Interviewer: How does a helical binder cover a sheet where greasy side chains lie beside acidic ones? That is the problem posed by this site on holo [acyl carrier protein] synthase from Mycoplasmopsis.

The target is: MFNHNIGLDMTKISRFQELKKSTIIRILSAEEFIEFDELKSDYEKQKFLATRWCIKEAMFKADNAIPAFDKITIIKKQGVYIHSDFMISTTDEDDLIIAVVMKK

The starting minibinder, 74 residues long, is: DRDRGGDRDRDRARLRREAAEQYPRVAKRIRKQFREKAEAEGDEEFARKARRLLKKILPQVKRLYDQAAEEELQ

Backbone model:
Amino acid sequence: MFNHNIGLDMTKISRFQELKKSTIIRILSAEEFIEFDELKSDYEKQKFLATRWCIKEAMFKADNAIPAFDKITIIKKQGVYIHSDFMISTTDEDDLIIAVVMKK
Amino acid sequence: DRDRGGDRDRDRARLRREAAEQYPRVAKRIRKQFREKAEAEGDEEFARKARRLLKKILPQVKRLYDQAAEEELQ
Repeated sequence: MFNHNIGLDMTKISRFQELKKSTIIRILSAEEFIEFDELKSDYEKQKFLATRWCIKEAMFKADNAIPAFDKITIIKKQGVYIHSDFMISTTDEDDLIIAVVMKK
Repeated sequence: DRDRGGDRDRDRARLRREAAEQYPRVAKRIRKQFREKAEAEGDEEFARKARRLLKKILPQVKRLYDQAAEEELQ
């Protein structure tokens, strides 16, 4: 039987302005934080955070048993978001971003 | 291997039918979530943006179902 839970989340990128590091490290894995810290602009940092939060919230809605967000690493390769347990899609319009995930 | 090929074709068809049955249900839930979010905001510009995002995300959701059917086959 086809049994793939799907999760969806939508957030505003601007919600992620000026967050304290103590908050950021609860959202991002250590590996993701390294990538985040290397970004040059405030907007890129905000969008990185918003995107990862949105994906992880969608993952939680699809599977309430996922690890804490700071133990989840999302890889982006050639415009595609990758995780071993989820297929991921995102889109954005201005300040809004949506993530949809499907558990594998 | 004919038996192996026939079993894989039957499994592929079944998984695609199951995915096709699930997609409309999920699309209905996504449309409902967008409608509820737009009503809570009470902002017509937000509602327009949400409708545009919905049109962009629904085809991607459909592709996720197609991809899931192929990956289960593997």

Designer: It has to bury nonpolar surface while leaving charged groups water or a partner. Every structure and binding effect here is computed, so however plausible, none is a measurement.

Interviewer: Binder I30, in helix 1, rests on target L8. Is the I30→V variant a stronger or weaker binder than the start?

Designer: A weaker one, by prediction. Valine still reaches target L8, but with one carbon fewer it probably fills the space less well.

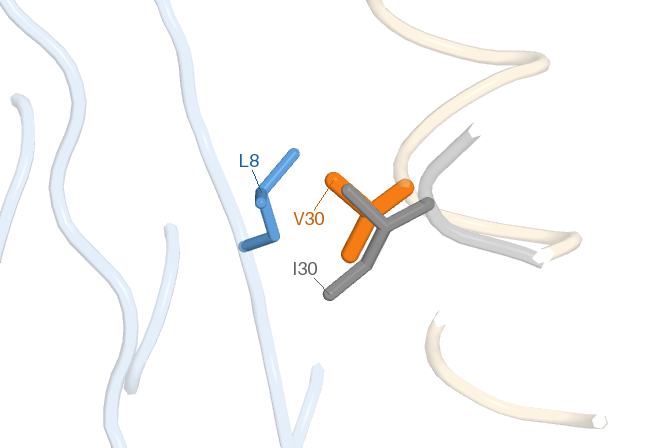
I30→V beside target L8, with the old side chain gray, the new one orange and target residues blue. Dashes in these pictures mark polar contacts in a single prediction; some don't hold up in repeat predictions, and the text doesn't count them.

Interviewer: Binder E71, in helix 2, only grazes target M87 and K104. Would you keep E71→W or drop it?

Designer: Keep it; predicted binding improves, making this the working design. Tryptophan lies against target H4 and K104, and its broad ring plausibly covers more surface.

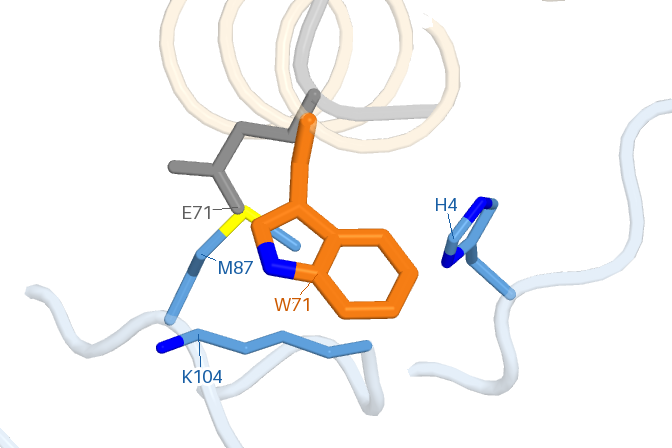
E71→W with target H4, M87 and K104.

Interviewer: Binder E72 touches and hydrogen-bonds to target H4. Does E72→M gain or lose affinity?

Designer: It loses predicted affinity. Methionine contacts target F2 and H4 but gives up that bond, and binder Q22 loses its bond to the target F2 backbone. Those polar links seem to matter.

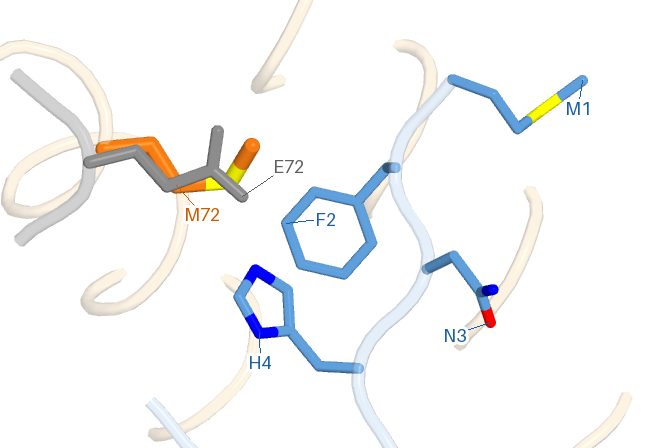
E72→M with target M1, F2, N3 and H4.

Interviewer: Binder L64 sits on target M87, S89, V100 and M102. Is L64→M a downgrade?

Designer: No, a predicted upgrade, and it carries forward. Methionine retains those contacts and adds target I88 and V101. Its flexible, unbranched chain probably follows the sheet more closely.

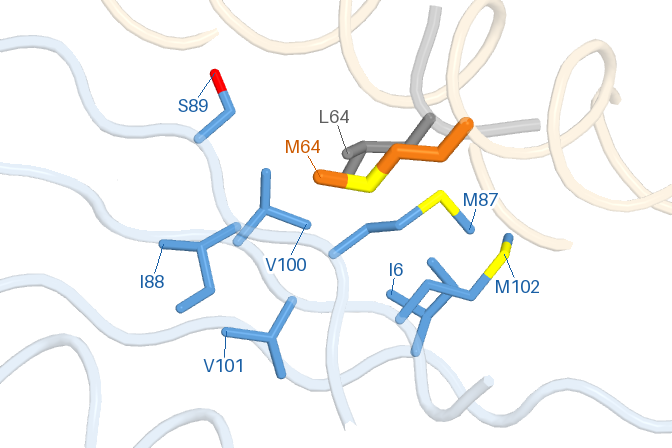
L64→M with target M87 to S89 and V100 to M102.

Interviewer: Binder R52 forms a salt bridge with target E93. True or false: R52→L favors binding.

Designer: False; predicted binding is about the same, so arginine stays. Leucine touches target E93, while binder K56 gains hydrogen bonds to target T91 and D92, perhaps offsetting the lost bridge.

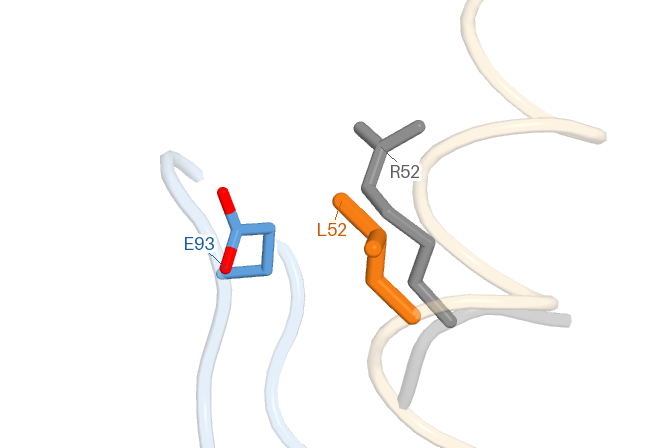
R52→L beside target E93.

Interviewer: Binder A50 touches target M10. Does A50→L bind more tightly or more loosely?

Designer: More tightly in the prediction, so it joins the working design. The partner is still target M10, which the larger side chain presumably buries more fully.

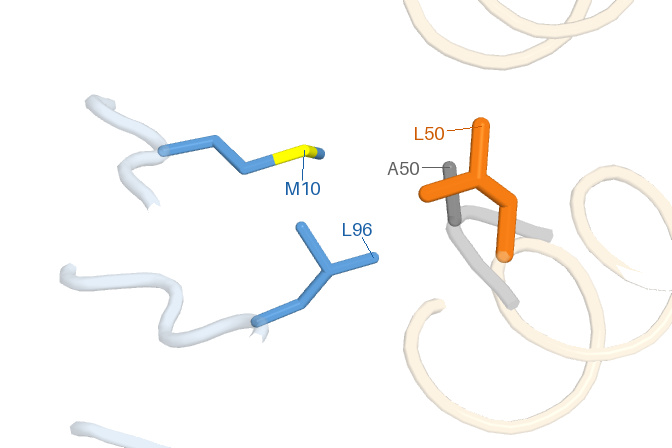
A50→L with target M10 and L96.

Interviewer: Binder E18 leans on target F2 and hydrogen-bonds to its backbone. Is E18→K stronger or weaker?

Designer: Neither; it is predicted to bind equivalently, and is left out. Lysine touches target F2 without the hydrogen bond, suggesting that neither this bond nor the sign of the charge is decisive.

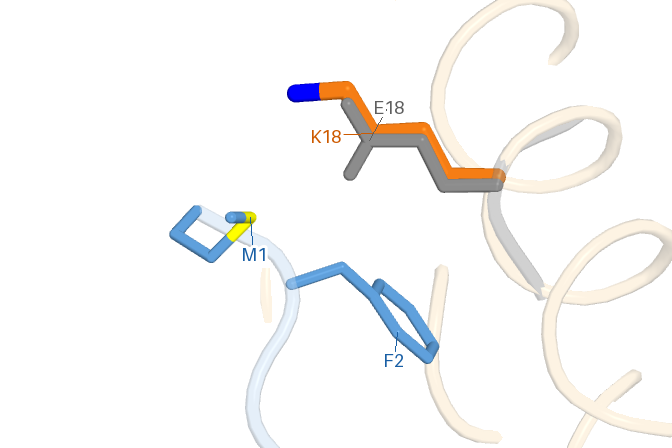
E18→K with target M1 and F2.

Interviewer: With binder E18 still on target F2, and binder W71 against target K104, would you keep or drop E18→L together with W71→D?

Designer: Keep the pair; computed binding improves. Leucine contacts target F2, while aspartate has no steady partner. Leucine may suit the aromatic ring, but neither mutation is isolated, so neither gets the credit. The working design now does without the tryptophan.

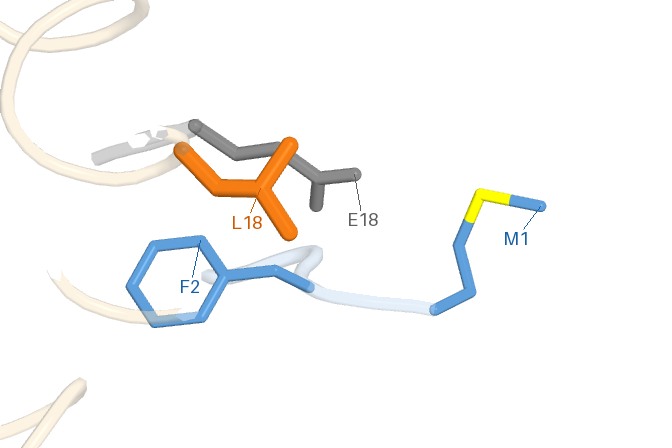
E18→L with target M1 and F2.

Interviewer: Binder M64 spans target M87 to S89 and V100 to M102. Tell me whether M64→W gains or loses affinity.

Designer: It loses a great deal of predicted affinity. Tryptophan reaches the same residues, but binder Q22 loses its hydrogen bond to target F2, and binder A68 leaves that residue. The rigid ring may disturb how the helices sit.

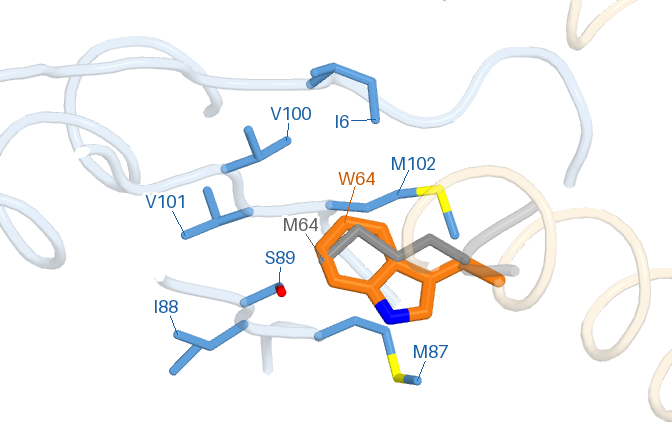
M64→W with target M87 to S89 and V100 to M102.

Interviewer: Binder K56 hardly reaches target T91 and D92. Should K56→Q count as a downgrade?

Designer: No, a lateral move by prediction, so lysine remains. Glutamine hydrogen-bonds to target T91, possibly gaining little over the bonds both could make with water.

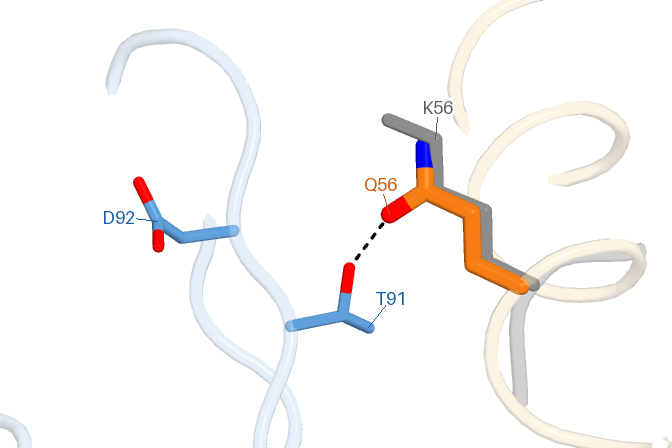
K56→Q with target T91 and D92.

Interviewer: Binder Y65 nestles against target F2, I6 and M102. True or false: Y65→M favors binding.

Designer: False; it is expected to disfavor binding strongly. Methionine keeps target F2 and M102 but misses I6, and binder E72 loses its hydrogen bond to target H4. The ring's breadth may hold this corner together.

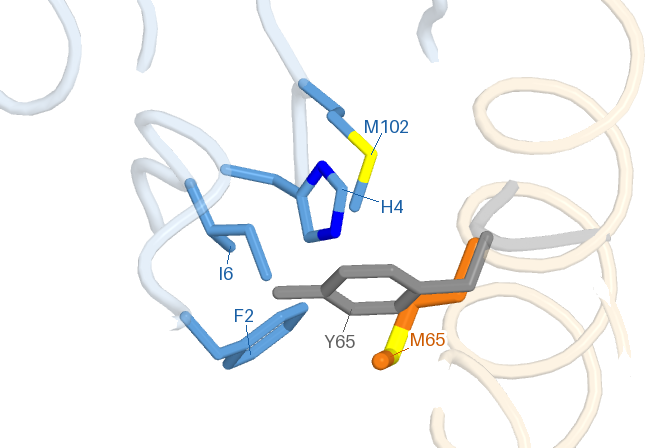
Y65→M with target F2, H4, I6 and M102.

Interviewer: Binder K49 lies along target E93, D94 and L96, forming a salt bridge with D94. Is K49→Y tighter or looser?

Designer: Looser, as modelled. Tyrosine still touches target D94 and L96, but cannot pair charges. That is the likely cost, even though binder K56 picks up a bridge to target E93.

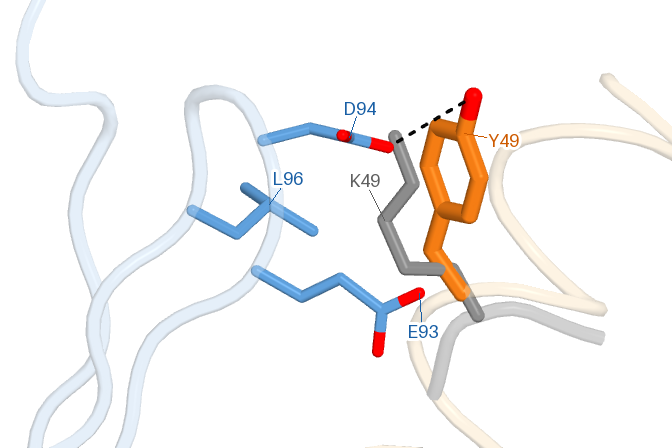
K49→Y with target E93, D94 and L96.

Interviewer: Binder A68 tucks against target F2 and H4. Which describes A68→Q, stronger or weaker?

Designer: Weaker, by prediction. Glutamine meets target M102 instead, while binder L18 and A19 lose contact with target F2. A longer side chain seems to unsettle the target's N-terminal loop.

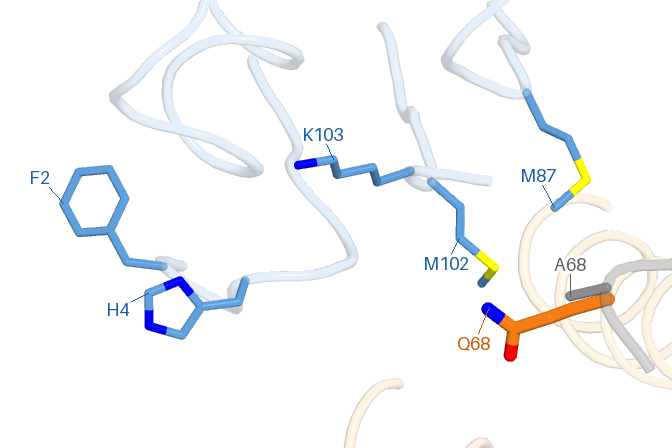
A68→Q with target F2, H4, M87 and M102.

Interviewer: Binder A69, like A68, touches target F2. Keep or drop A68→G combined with A69→M?

Designer: Drop them; predicted binding suffers badly. Glycine only brushes target F2 and M87. Methionine retains target F2, but binder Q22 lets go of it. Glycine could loosen the helix or methionine could crowd the loop; the pair cannot distinguish these.

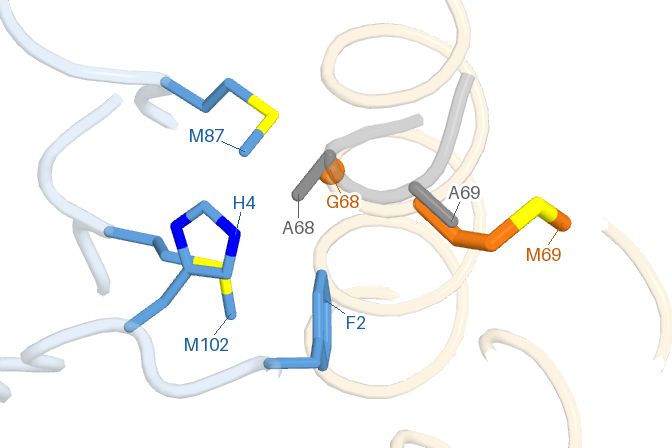
A68→G and A69→M with target F2, H4, M87 and M102.

Interviewer: Binder M64 covers the target strands bearing M87 and V100. Does M64→I gain or lose affinity?

Designer: It loses heavily in the prediction. No reliable bound arrangement emerges, so contacts cannot explain why. Isoleucine branches next to the backbone and may be unable to adapt as methionine does.

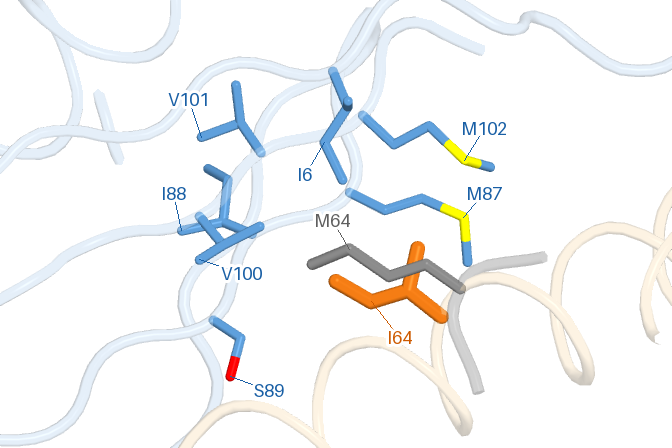
M64→I with target M87 to S89 and V100 to M102.

Interviewer: Given that binder Y65 touches target F2, I6 and M102, is Y65→L a downgrade?

Designer: Yes, a predicted downgrade. Like methionine, leucine retains target F2 and M102 but loses I6, and binder E72's hydrogen bond disappears. This again suggests the ring matters, though the contacts don't explain why leucine costs less.

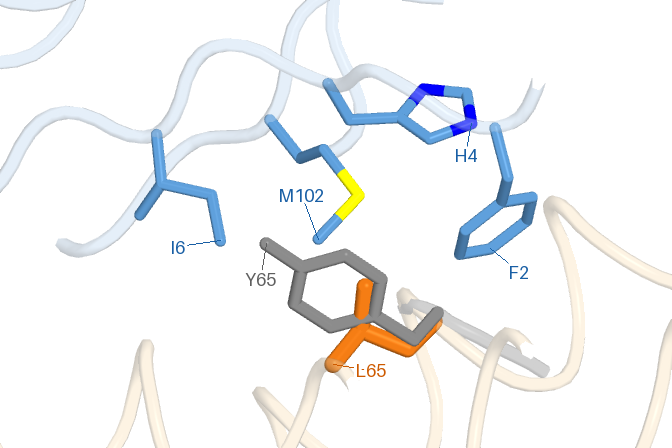
Y65→L with target F2, H4, I6 and M102.

Interviewer: Binder A19 abuts target F2. True or false: A19→W favors binding.

Designer: False; modelled binding weakens. Tryptophan lands on target H4, binder Y65 loses target F2 and I6, and binder Q22 loses its hydrogen bond. The bulk probably displaces the loop.

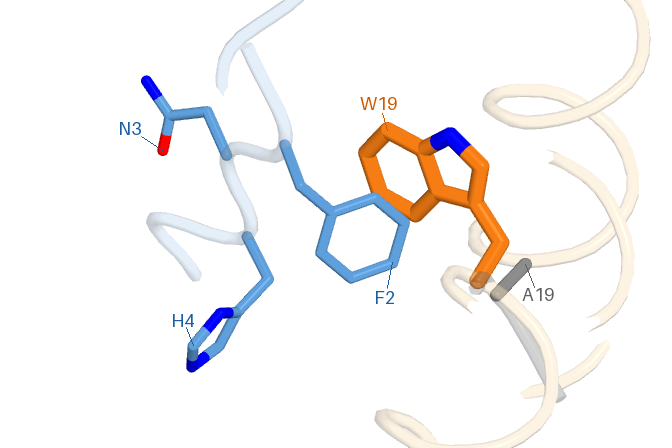
A19→W with target F2, N3 and H4.

Interviewer: Binder K37 rests on target M10, and binder A68 on target F2 and H4. Does K37→Y with A68→L bind more tightly or more loosely?

Designer: Far more loosely, by prediction. Tyrosine keeps target M10, while leucine meets target F2, M87, M102 and K104. Binder F34 loses target M10, and binder Y65 loses target I6. Crowding at binder position 68 would fit the glutamine result, but either mutation could be responsible.

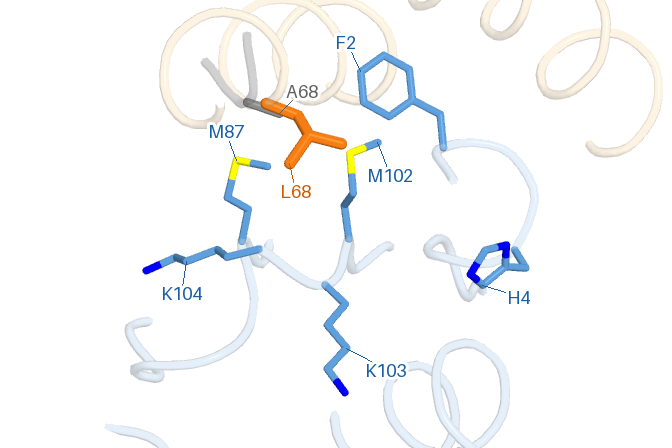
A68→L with target F2, H4, M87, M102 and K104.

Interviewer: Which design comes out best overall?

Designer: The one carrying E18→L, A50→L, L64→M and E71→D, the last by way of tryptophan. It is predicted to bind far better than the start, with a confidently modelled interface.

Its sequence is: DRDRGGDRDRDRARLRRLAAEQYPRVAKRIRKQFREKAEAEGDEEFARKLRRLLKKILPQVKRMYDQAAEDELQ

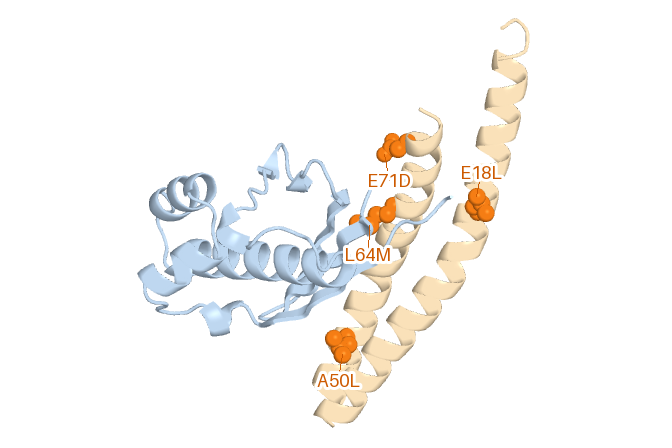
The final complex, with the target pale blue, the binder pale orange and side chains that differ from the start as orange spheres.

Interviewer: So what does this target want from a binder?

Designer: The predictions favor well-fitted nonpolar side chains across the sheet. Binder I30, F34 and L50 cover target L8 and M10, while binder L53, I57 and V61 cover the stretch around target I98 and V100. Among the residues tried, binder position 64 does best with flexible methionine, and 65 with aromatic tyrosine.

Around target F2 and H4, they favor small alanines at binder positions 19 and 68, with hydrogen bonds from binder Q22 and E72. Binder L18 and D71 are supported only as a pair. At the acidic edge, they favor binder K49 opposite target D94, whereas binder positions 52 and 56 tolerate the changes tried.

They argue against shortening binder I30, putting tryptophan or isoleucine at 64, removing the ring at 65, enlarging 19 or 68, and trading the polar links at 49 and 72 for greasier contact.